User: How does a minibinder grip a site where an exposed strand edge, with backbone groups free to hydrogen-bond, runs between greasy patches and scattered charges? The target is a Fibrobacter thioesterase, or possibly one domain of it.

Target: MENNFSFKTRIQVRYAETDAMGVVHHATYPIWFEQARVDFFRAVGAPYDEVEREGFASPVLELNVQYKRPCRFGDFVDVETKLVHEGRCKYKFLYQVTLNGEICTTGYSVHVFTKGGVPTREKPECIKKVEDKIFSD

Starting binder: GRTYTFILRTKSGRRLFVYLTVDEDDDDDDSFNITVTFRLDGDPDADDLLLISAFAERKIDAILDKYEKLLYRNDASVTFKIEDDDDFFAQ

Structure prediction before any mutation:
């Protein structure tokens, strides 16, 4: 049976996120991706504050954004997030931003865990408890 | 393509080289790719990773400001990545 877990974060585009013509700034999408990661981990029972309480952080090693069509002030968009493996100790989020069912922006980010400020192959216990349920293969 | 180079310093004083490569497809106006590559003089420490994370997630506009309007016109992609020769994270 396939694990195909994904999570969808709904965002209403705010004025502060747009330029004078009402088009979403290119720098907004990484912020939306971050919110989507936060929501993803909360939904699966491994919220970031638990990860941090265990002494871990998860910095970004790679970030990709593909700009296909603009979103505008007042739009409602969905950020769909899936998690996949990237080798043995890295994990990769896949992002898809849609407006009215059409893709506006896609991207990915690649992450590693640090513990005590040092990169590690060790994983937080809260992640290990759910990892068989959250990766999309 | 054009390449721009920036040098940042970590708290430990190590140099972090940042390469901004802008590739335009000569044959096709629907491709416009920007790659930001981080290079270090060895294995990253925690300060290095924090700097790179902040740059990738919070400082993208400082690099891409002049290209903002072109991003949507050309189906553009922007990639931030660390070049790592030792495969430390691949194990």
């Amino acid at each position: 049976m396939e694990n195909n877990f994904s999570f969808k974060t709904r965002i209403q585009v705010r004025y502060a996120e747009t330029d004078a013509m009402g088009v979403v700034h290119h720098a907004t999408y990484p912020i939306w991706f971050e919110q989507a990661r936060v929501d993803f981990f909360r939904a699966v029972g491994a919220p970031y504050d638990e990860v941090e309480r265990e002494g871990f952080a998860s910095p970004v090693l790679e970030l990709n954004v593909q700009y296909k069509r603009p979103c505008r002030f007042g739009d409602f968009v969905d950020v769909e997030t899936k998690l996949v493996h990237e080798g043995r100790c890295k994990y990769k989020f896949l992002y898809q931003v849609t407006l009215n069912g059409e893709i506006c922006t896609t991207g990915y980010s690649v992450h590693v865990f640090t513990k005590g400020g040092v990169p590690t192959r060790e994983k937080p216990e809260c992640i290990k408890k759910v990892e068989d349920k959250i990766f999309s293969d | 393509g054009r390449t721009y180079t920036f040098i940042l310093r970590t708290k430990s004083g190590r140099r972090l080289f940042v390469y901004l490569t802008v590739d335009e497809d000569d044959d096709d106006d629907d491709s416009f790719n920007i790659t930001v590559t981080f290079r270090l003089d060895g294995d990253p420490d925690a300060d290095d990773l924090l700097l790179i994370s902040a740059f990738a997630e919070r400082k993208i506009d400082a690099i891409l400001d002049k290209y903002e309007k072109l991003l949507y016109r050309n189906d553009a992609s922007v990639t931030f990545k660390i070049e790592d020769d030792d495969d430390f994270f691949a194990q």

Expert: The starting design pairs its fourth strand with the target strand from L61 to Y67, and lays its helix across target H26, A27 and P59. All structures here are computer models, and every effect on binding is predicted from them rather than measured.

User: What happens to a binder mutant with S77→T, F88→E and Q91→N?

Expert: It underperforms the start badly in silico. Originally, binder S77 rests against target Q66, F88 against target P119, and the backbone of Q91 hydrogen-bonds to target R121. The mutant has no reliable pose, so its contacts are unknown and no single swap can be blamed.

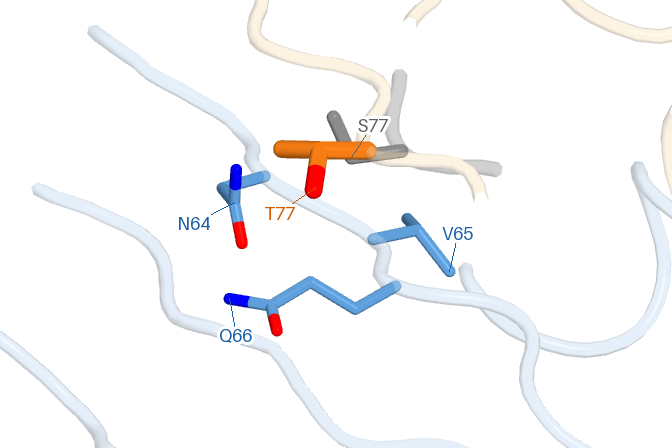
S77→T beside target N64, V65 and Q66, with the old side chain gray, the new one orange and target residues blue. Throughout, dashed lines are the polar contacts of just the one model drawn; a bond that most other predictions lack is treated as absent in the text.

User: And L49→F, K81→R and A90→I?

Expert: The calculation disfavors this mutant. Binder L49 normally meets target P59, K81 lies along target E62, and A90 grazes target R88 and C89. All three side chains grow, so crowding is possible, but the placement is too uncertain to tell.

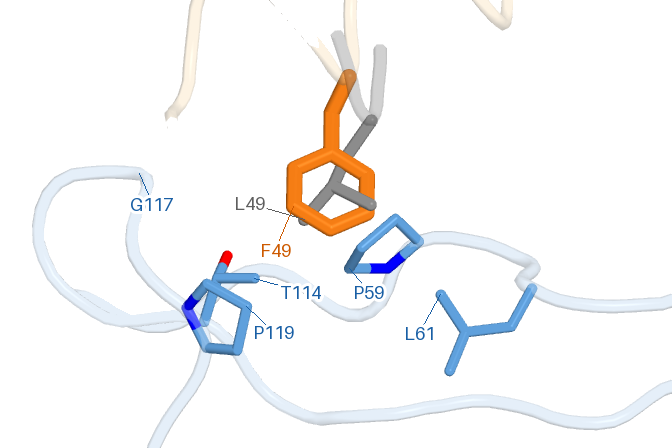
L49→F near target P59, L61 and P119.

User: What about I82→D, F89→D and Q91→D?

Expert: These are expected to reduce affinity, and no dependable pose emerges. Binder I82 and F89 both cover target L61, with F89 also reaching target K90, V112 and P119. Aspartate is costly to strip of water and probably suits this largely greasy patch poorly.

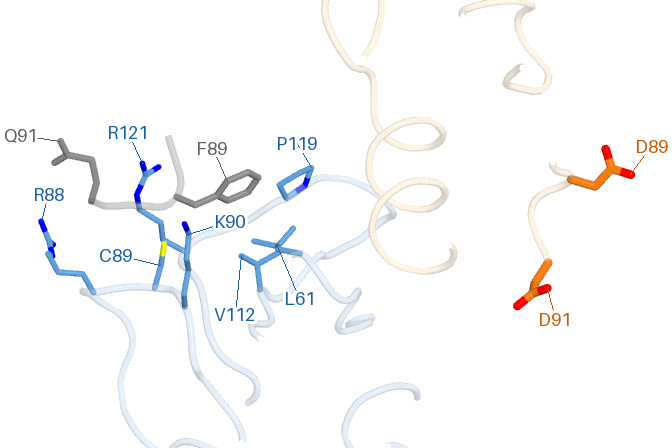
F89→D and Q91→D, overlaid on the earlier pose, near target V112, P119 and R121.

User: How does R58→K with D87→Q and F89→M fare?

Expert: It is predicted to weaken binding. In the start, binder R58 forms a salt bridge with target E34, while D87 has no stable partner. Lysine keeps the charge and methionine stays hydrophobic, but their shapes differ from the originals, and the model cannot place this mutant with confidence.

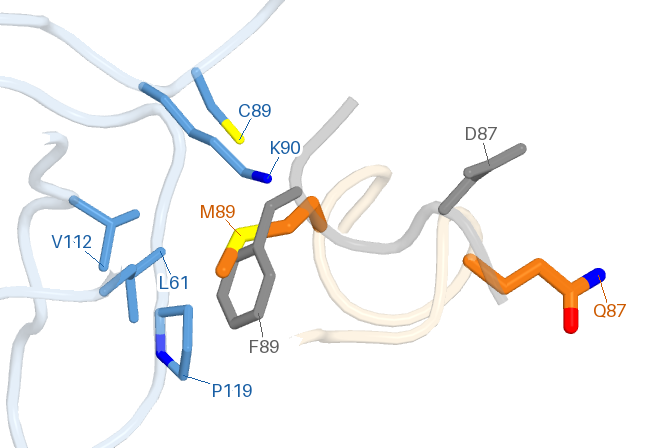
F89→M and D87→Q near target L61, K90, V112 and P119.

User: Suppose the swaps are L49→I, A76→S and Q91→N.

Expert: That mutant underperforms in silico. The original residues touch target P59, Y67 and R121 respectively, the latter two through binder backbone atoms. With no trustworthy new pose, the contacts leave the loss unexplained.

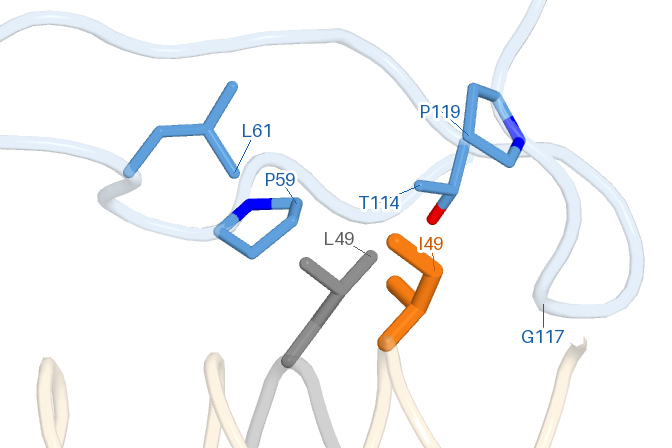
L49→I near target P59, L61 and P119.

User: What does S53→V do alone?

Expert: It is expected to reduce affinity sharply, and the pose becomes uncertain. Binder S53 hydrogen-bonds to the backbone of target V60. Valine has no hydroxyl and is bulkier, so it likely leaves that backbone group covered without a partner.

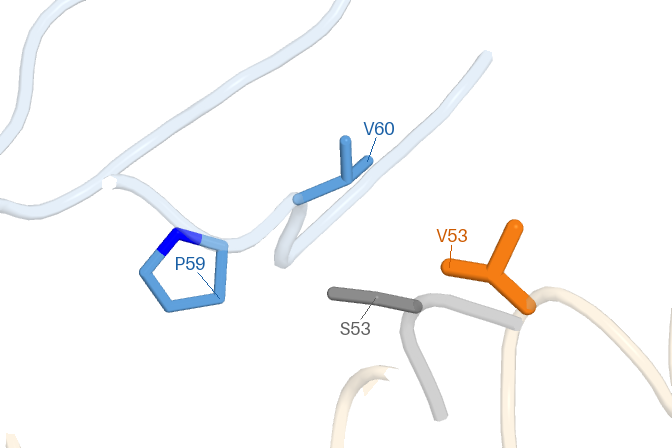
S53→V beside target P59 and V60.

User: And I60→F alone?

Expert: The calculation favors it, making this the best design so far. Binder I60 contacts only target A27, whereas the phenylalanine ring spans target H26, A27, P30, L63 and V65. It appears to fill a hydrophobic hollow between the target's helix and strand.

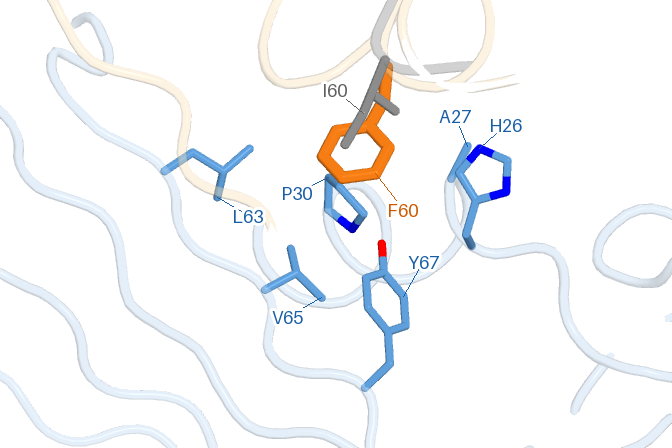
I60→F among target H26, A27, P30, L63, V65 and Y67.

User: What if A90→F is added?

Expert: Binding is predicted to strengthen, so F90 joins F60 in the best design so far. The alanine has no lasting contact, and the ring only brushes target R121. Elsewhere, binder L50 gains target P59 while binder A56 loses target L63. These small shifts do not clearly explain the gain.

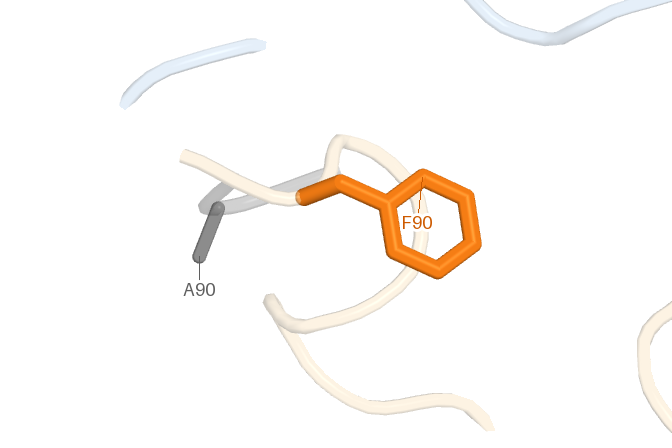
A90→F, with the old binder overlaid on the new pose and no target residue close enough to draw.

User: How about Y72→R, V78→G and D86→N?

Expert: This mutant is strongly disfavored by the calculation. Binder Y72 hydrogen-bonds to the backbone of target V24 and leans on target Y67 and P70, V78 pairs with target V65, and D86 skims target K90. None of the replacements holds a contact, and the binder shifts, bringing its F32 against target Y67. Flexible glycine may loosen the pairing strand, though it is not tested alone.

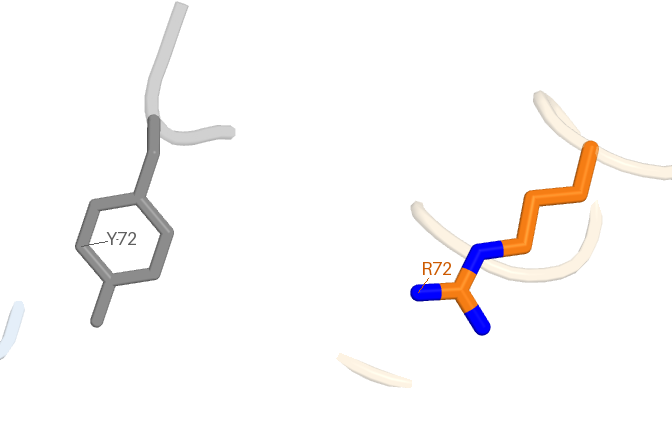
Y72→R, with the old binder overlaid on the new pose and no target residue within drawing range.

User: What comes of E57→K, F80→L and F89→Y?

Expert: A large drop in affinity is expected. Binder L80 keeps the backbone bond to target L63, and Y89 keeps target V112 and P119 while adding C89. Binder K57, however, loses the glutamate's salt bridge to target R37 and its contact with target V60. The charge reversal is a plausible cause, though it is one swap among three.

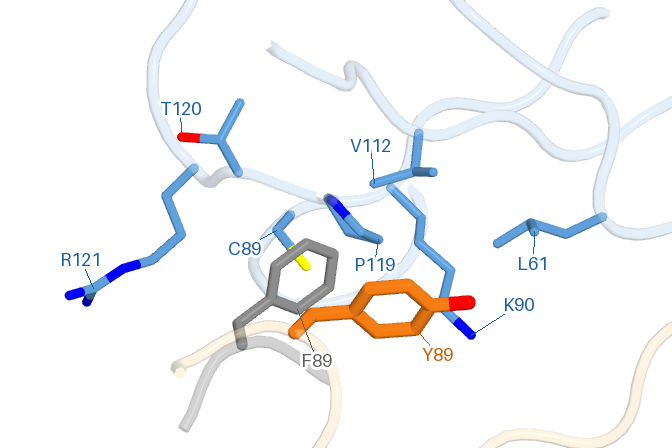
F89→Y near target C89, V112 and P119.

User: And E57→R by itself?

Expert: It underperforms the best design so far by a wide margin in silico. Binder E57 sits near target E34 but bridges to target R37, and arginine engages neither. Binder F60 also loses target H26. As with lysine, a long positive side chain seems unwelcome, perhaps repelled by target R37.

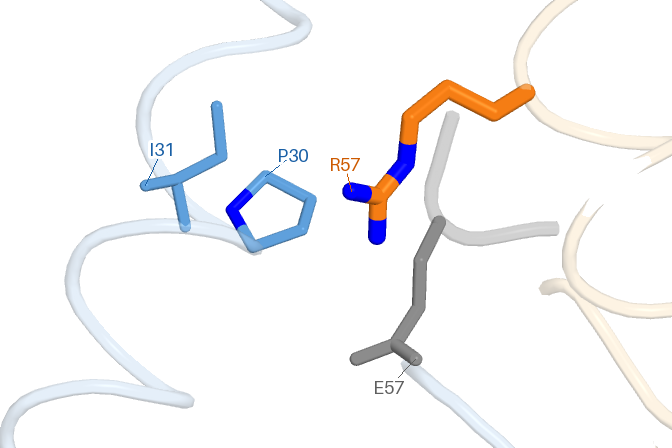
E57→R near target P30 and I31, with the old binder overlaid on the new pose.

User: What about A56→F, D61→L and F80→R?

Expert: They are predicted to weaken binding greatly, leaving no credible pose. Binder A56 and D61 only graze the target, near L63 and A27 respectively, while F80 pairs with target L63. Arginine may bring charge into a nonpolar seam, or the larger helix residues may not fit.

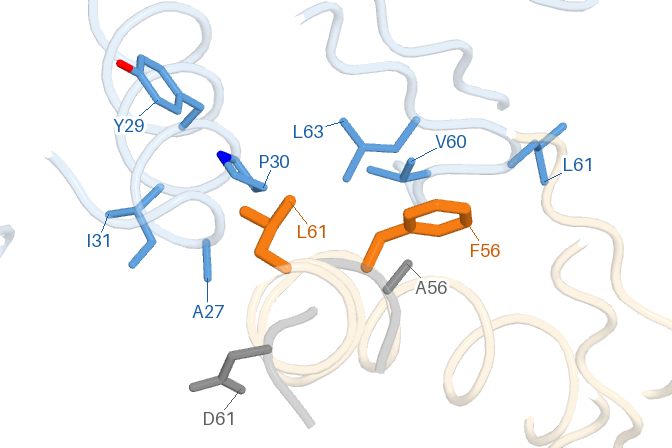
D61→L and A56→F, overlaid on the earlier pose, near target A27, P30, V60 and L63.

User: Does F88→K matter?

Expert: Predicted affinity is essentially unchanged, and the swap is not kept. Binder F88 hardly reaches target P119, and lysine finds no partner. Nearby contacts reshuffle, with binder D87 bridging to target K90, so the ring seems dispensable.

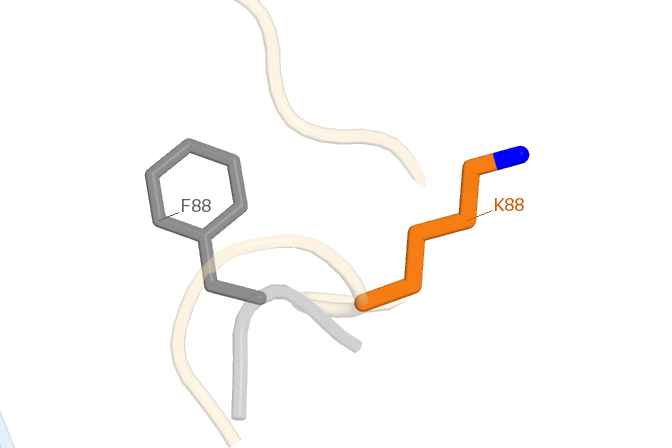
F88→K, with the old binder overlaid on the new pose and no target residue near enough to show.

User: And S53→F, F60→S and F80→R?

Expert: The calculation heavily disfavors them and yields no reliable pose. The mutant removes the hydroxyl that bonds to target V60, the ring over target P30, L63 and V65, and the ring on the pairing strand. Any of these losses could be responsible.

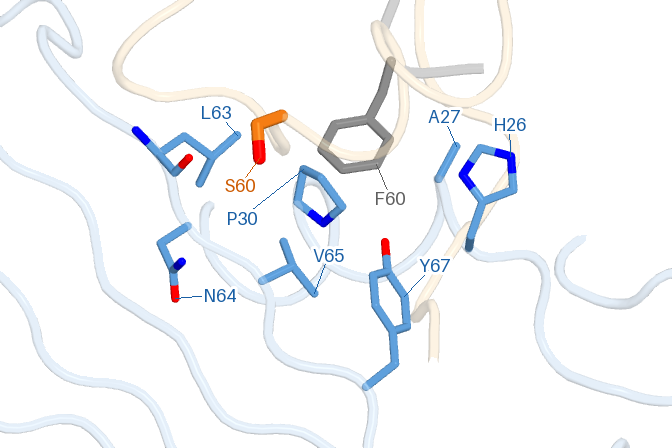
F60→S, overlaid on the earlier pose, near target H26, A27, P30, L63 and V65.

User: How do E57→Q, L64→T and Y72→R fare together?

Expert: They outperform the best design so far in silico, and all three are carried forward. Binder R72 trades the tyrosine's bond to target V24 for a salt bridge with target D19, and lies against target V23 and H26. Binder T64 meets target H26, which leucine only brushed.

Binder Q57 gives up the bridge to target R37 but also removes a negative charge near target E34, without adding a positive one. Credit cannot be divided, though Y72→R evidently fares differently with different companions.

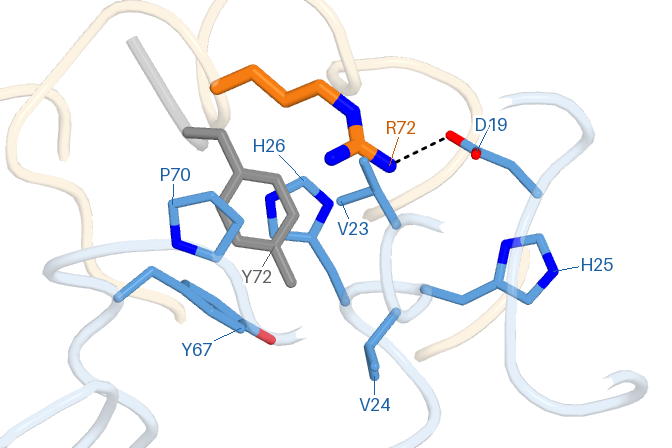
Y72→R near target D19, V23, V24 and H26.

User: What follows from L49→F, A76→L and T79→D?

Expert: Predicted binding weakens severely, and the pose is unresolved. Binder L49 sits against target P59 and L61, A76 pairs with target Y67, and T79 hydrogen-bonds to target N64. Both mutants carrying F49 lose ground, hinting at limited room, but neither isolates it.

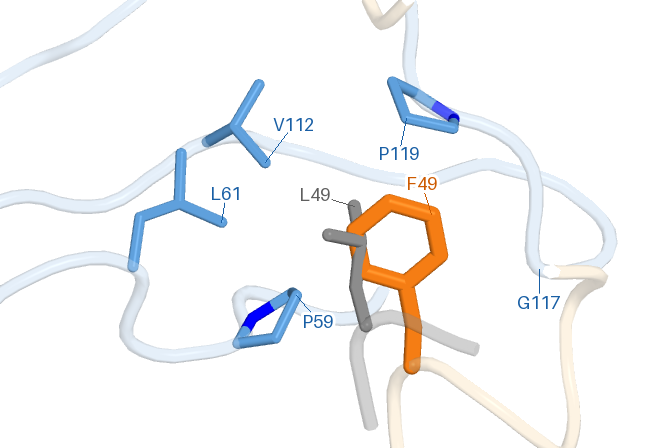
L49→F near target P59, L61, V112 and P119.

User: And D61→A, A76→S and K81→R?

Expert: This trio is expected to enhance affinity and enters the best design so far. The direct contacts hardly change: binder A61 still skims target A27, S76 pairs with target Y67, and R81 lies along target E62. Elsewhere, binder T64 gains target A27 and binder E68 bonds to the backbone of target H26, while binder A46 loses target T114 and G117.

Removing aspartate beside a nonpolar surface may let the helix settle. That remains an inference, and S76 and R81 each also appear in an earlier, disfavored mutant.

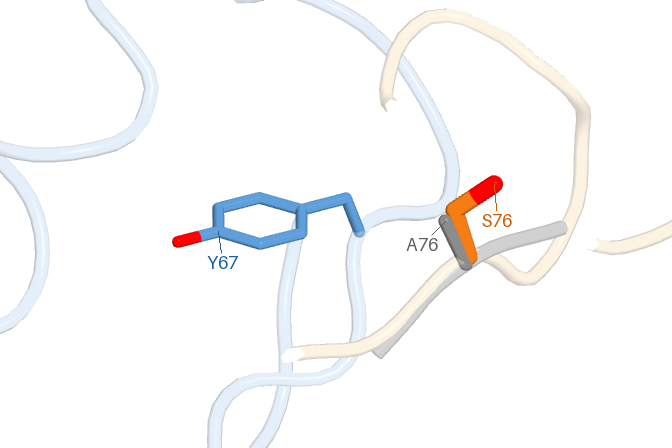
A76→S beside target Y67.

User: What about F60→I, R72→N and D84→E?

Expert: In silico, this mutant underperforms markedly. Binder E84 preserves the aspartate's salt bridge to target K90. But I60 loses the ring's contacts with target P30, L63 and V65, and N72 loses the bridge to target D19. The earlier gain from I60→F alone suggests that the missing ring explains at least part.

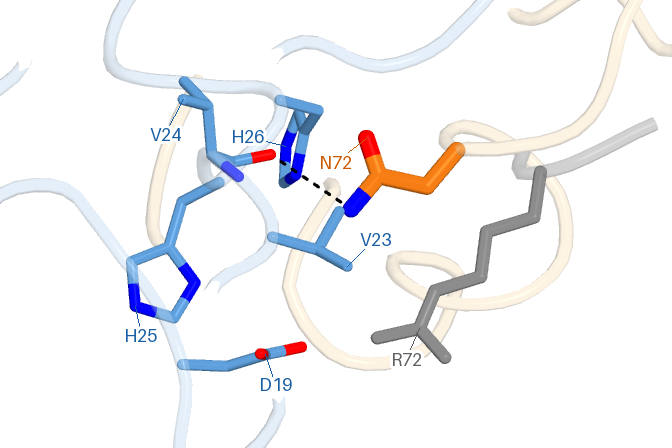
R72→N near target D19, V23, V24 and H26.

User: And A46→G, L49→I and Q91→N?

Expert: The calculation finds little difference, so these swaps are not kept. Binder I49 retains target P59 and P119 but loses target L61, while positions 46 and 91 stay peripheral. New salt bridges from binder R81 to target E62 and binder D87 to target K90 may offset that loss.

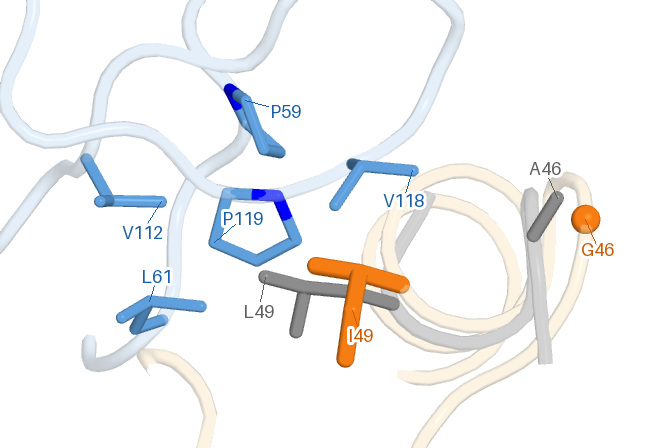
L49→I and A46→G near target P59, L61, V118 and P119.

User: Which design comes out best overall?

Expert: The one carrying E57→Q, I60→F, D61→A, L64→T, Y72→R, A76→S, K81→R and A90→F. It far outperforms the start in silico, with a confidently modelled interface.

Final binder: GRTYTFILRTKSGRRLFVYLTVDEDDDDDDSFNITVTFRLDGDPDADDLLLISAFAQRKFAAITDKYEKLLRRNDSSVTFRIEDDDDFFFQ

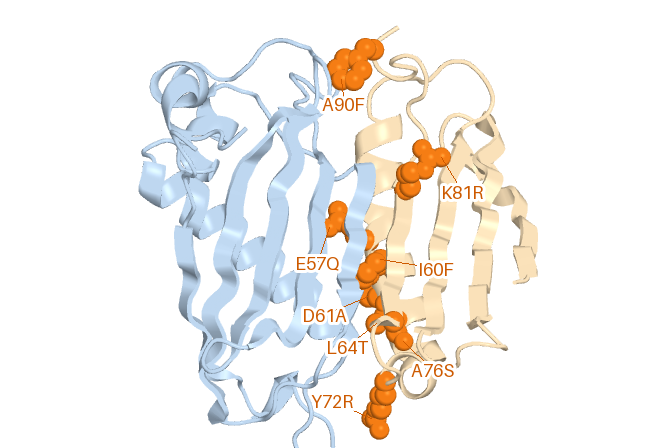
The whole final complex, with the target pale blue, the binder pale orange and side chains that differ from the start as orange spheres.

User: So what does this target want from a binder?

Expert: The predictions favor a binder strand, from D75 to I82, paired with the target's edge and keeping hydrophobic residues at 78, 80 and 82. On the binder helix, they favor an aromatic ring at 60 over target P30, L63 and V65, a small hydrogen-bonding residue at 53 for target V60, and an aliphatic residue at 49 against target P59.

The binder's tail does well with rings at 89 and 90, which in the final model gather around target P119. Neutral Q57, small A61 and T64, and R72 facing target D19 are favored too, though only as parts of combinations.

The clearest things to avoid are arginine at binder position 57 and valine at 53. With less certainty, the predictions also argue against lysine at 57, glycine at 78, phenylalanine at 49, and charged side chains at 80, 82 or 89.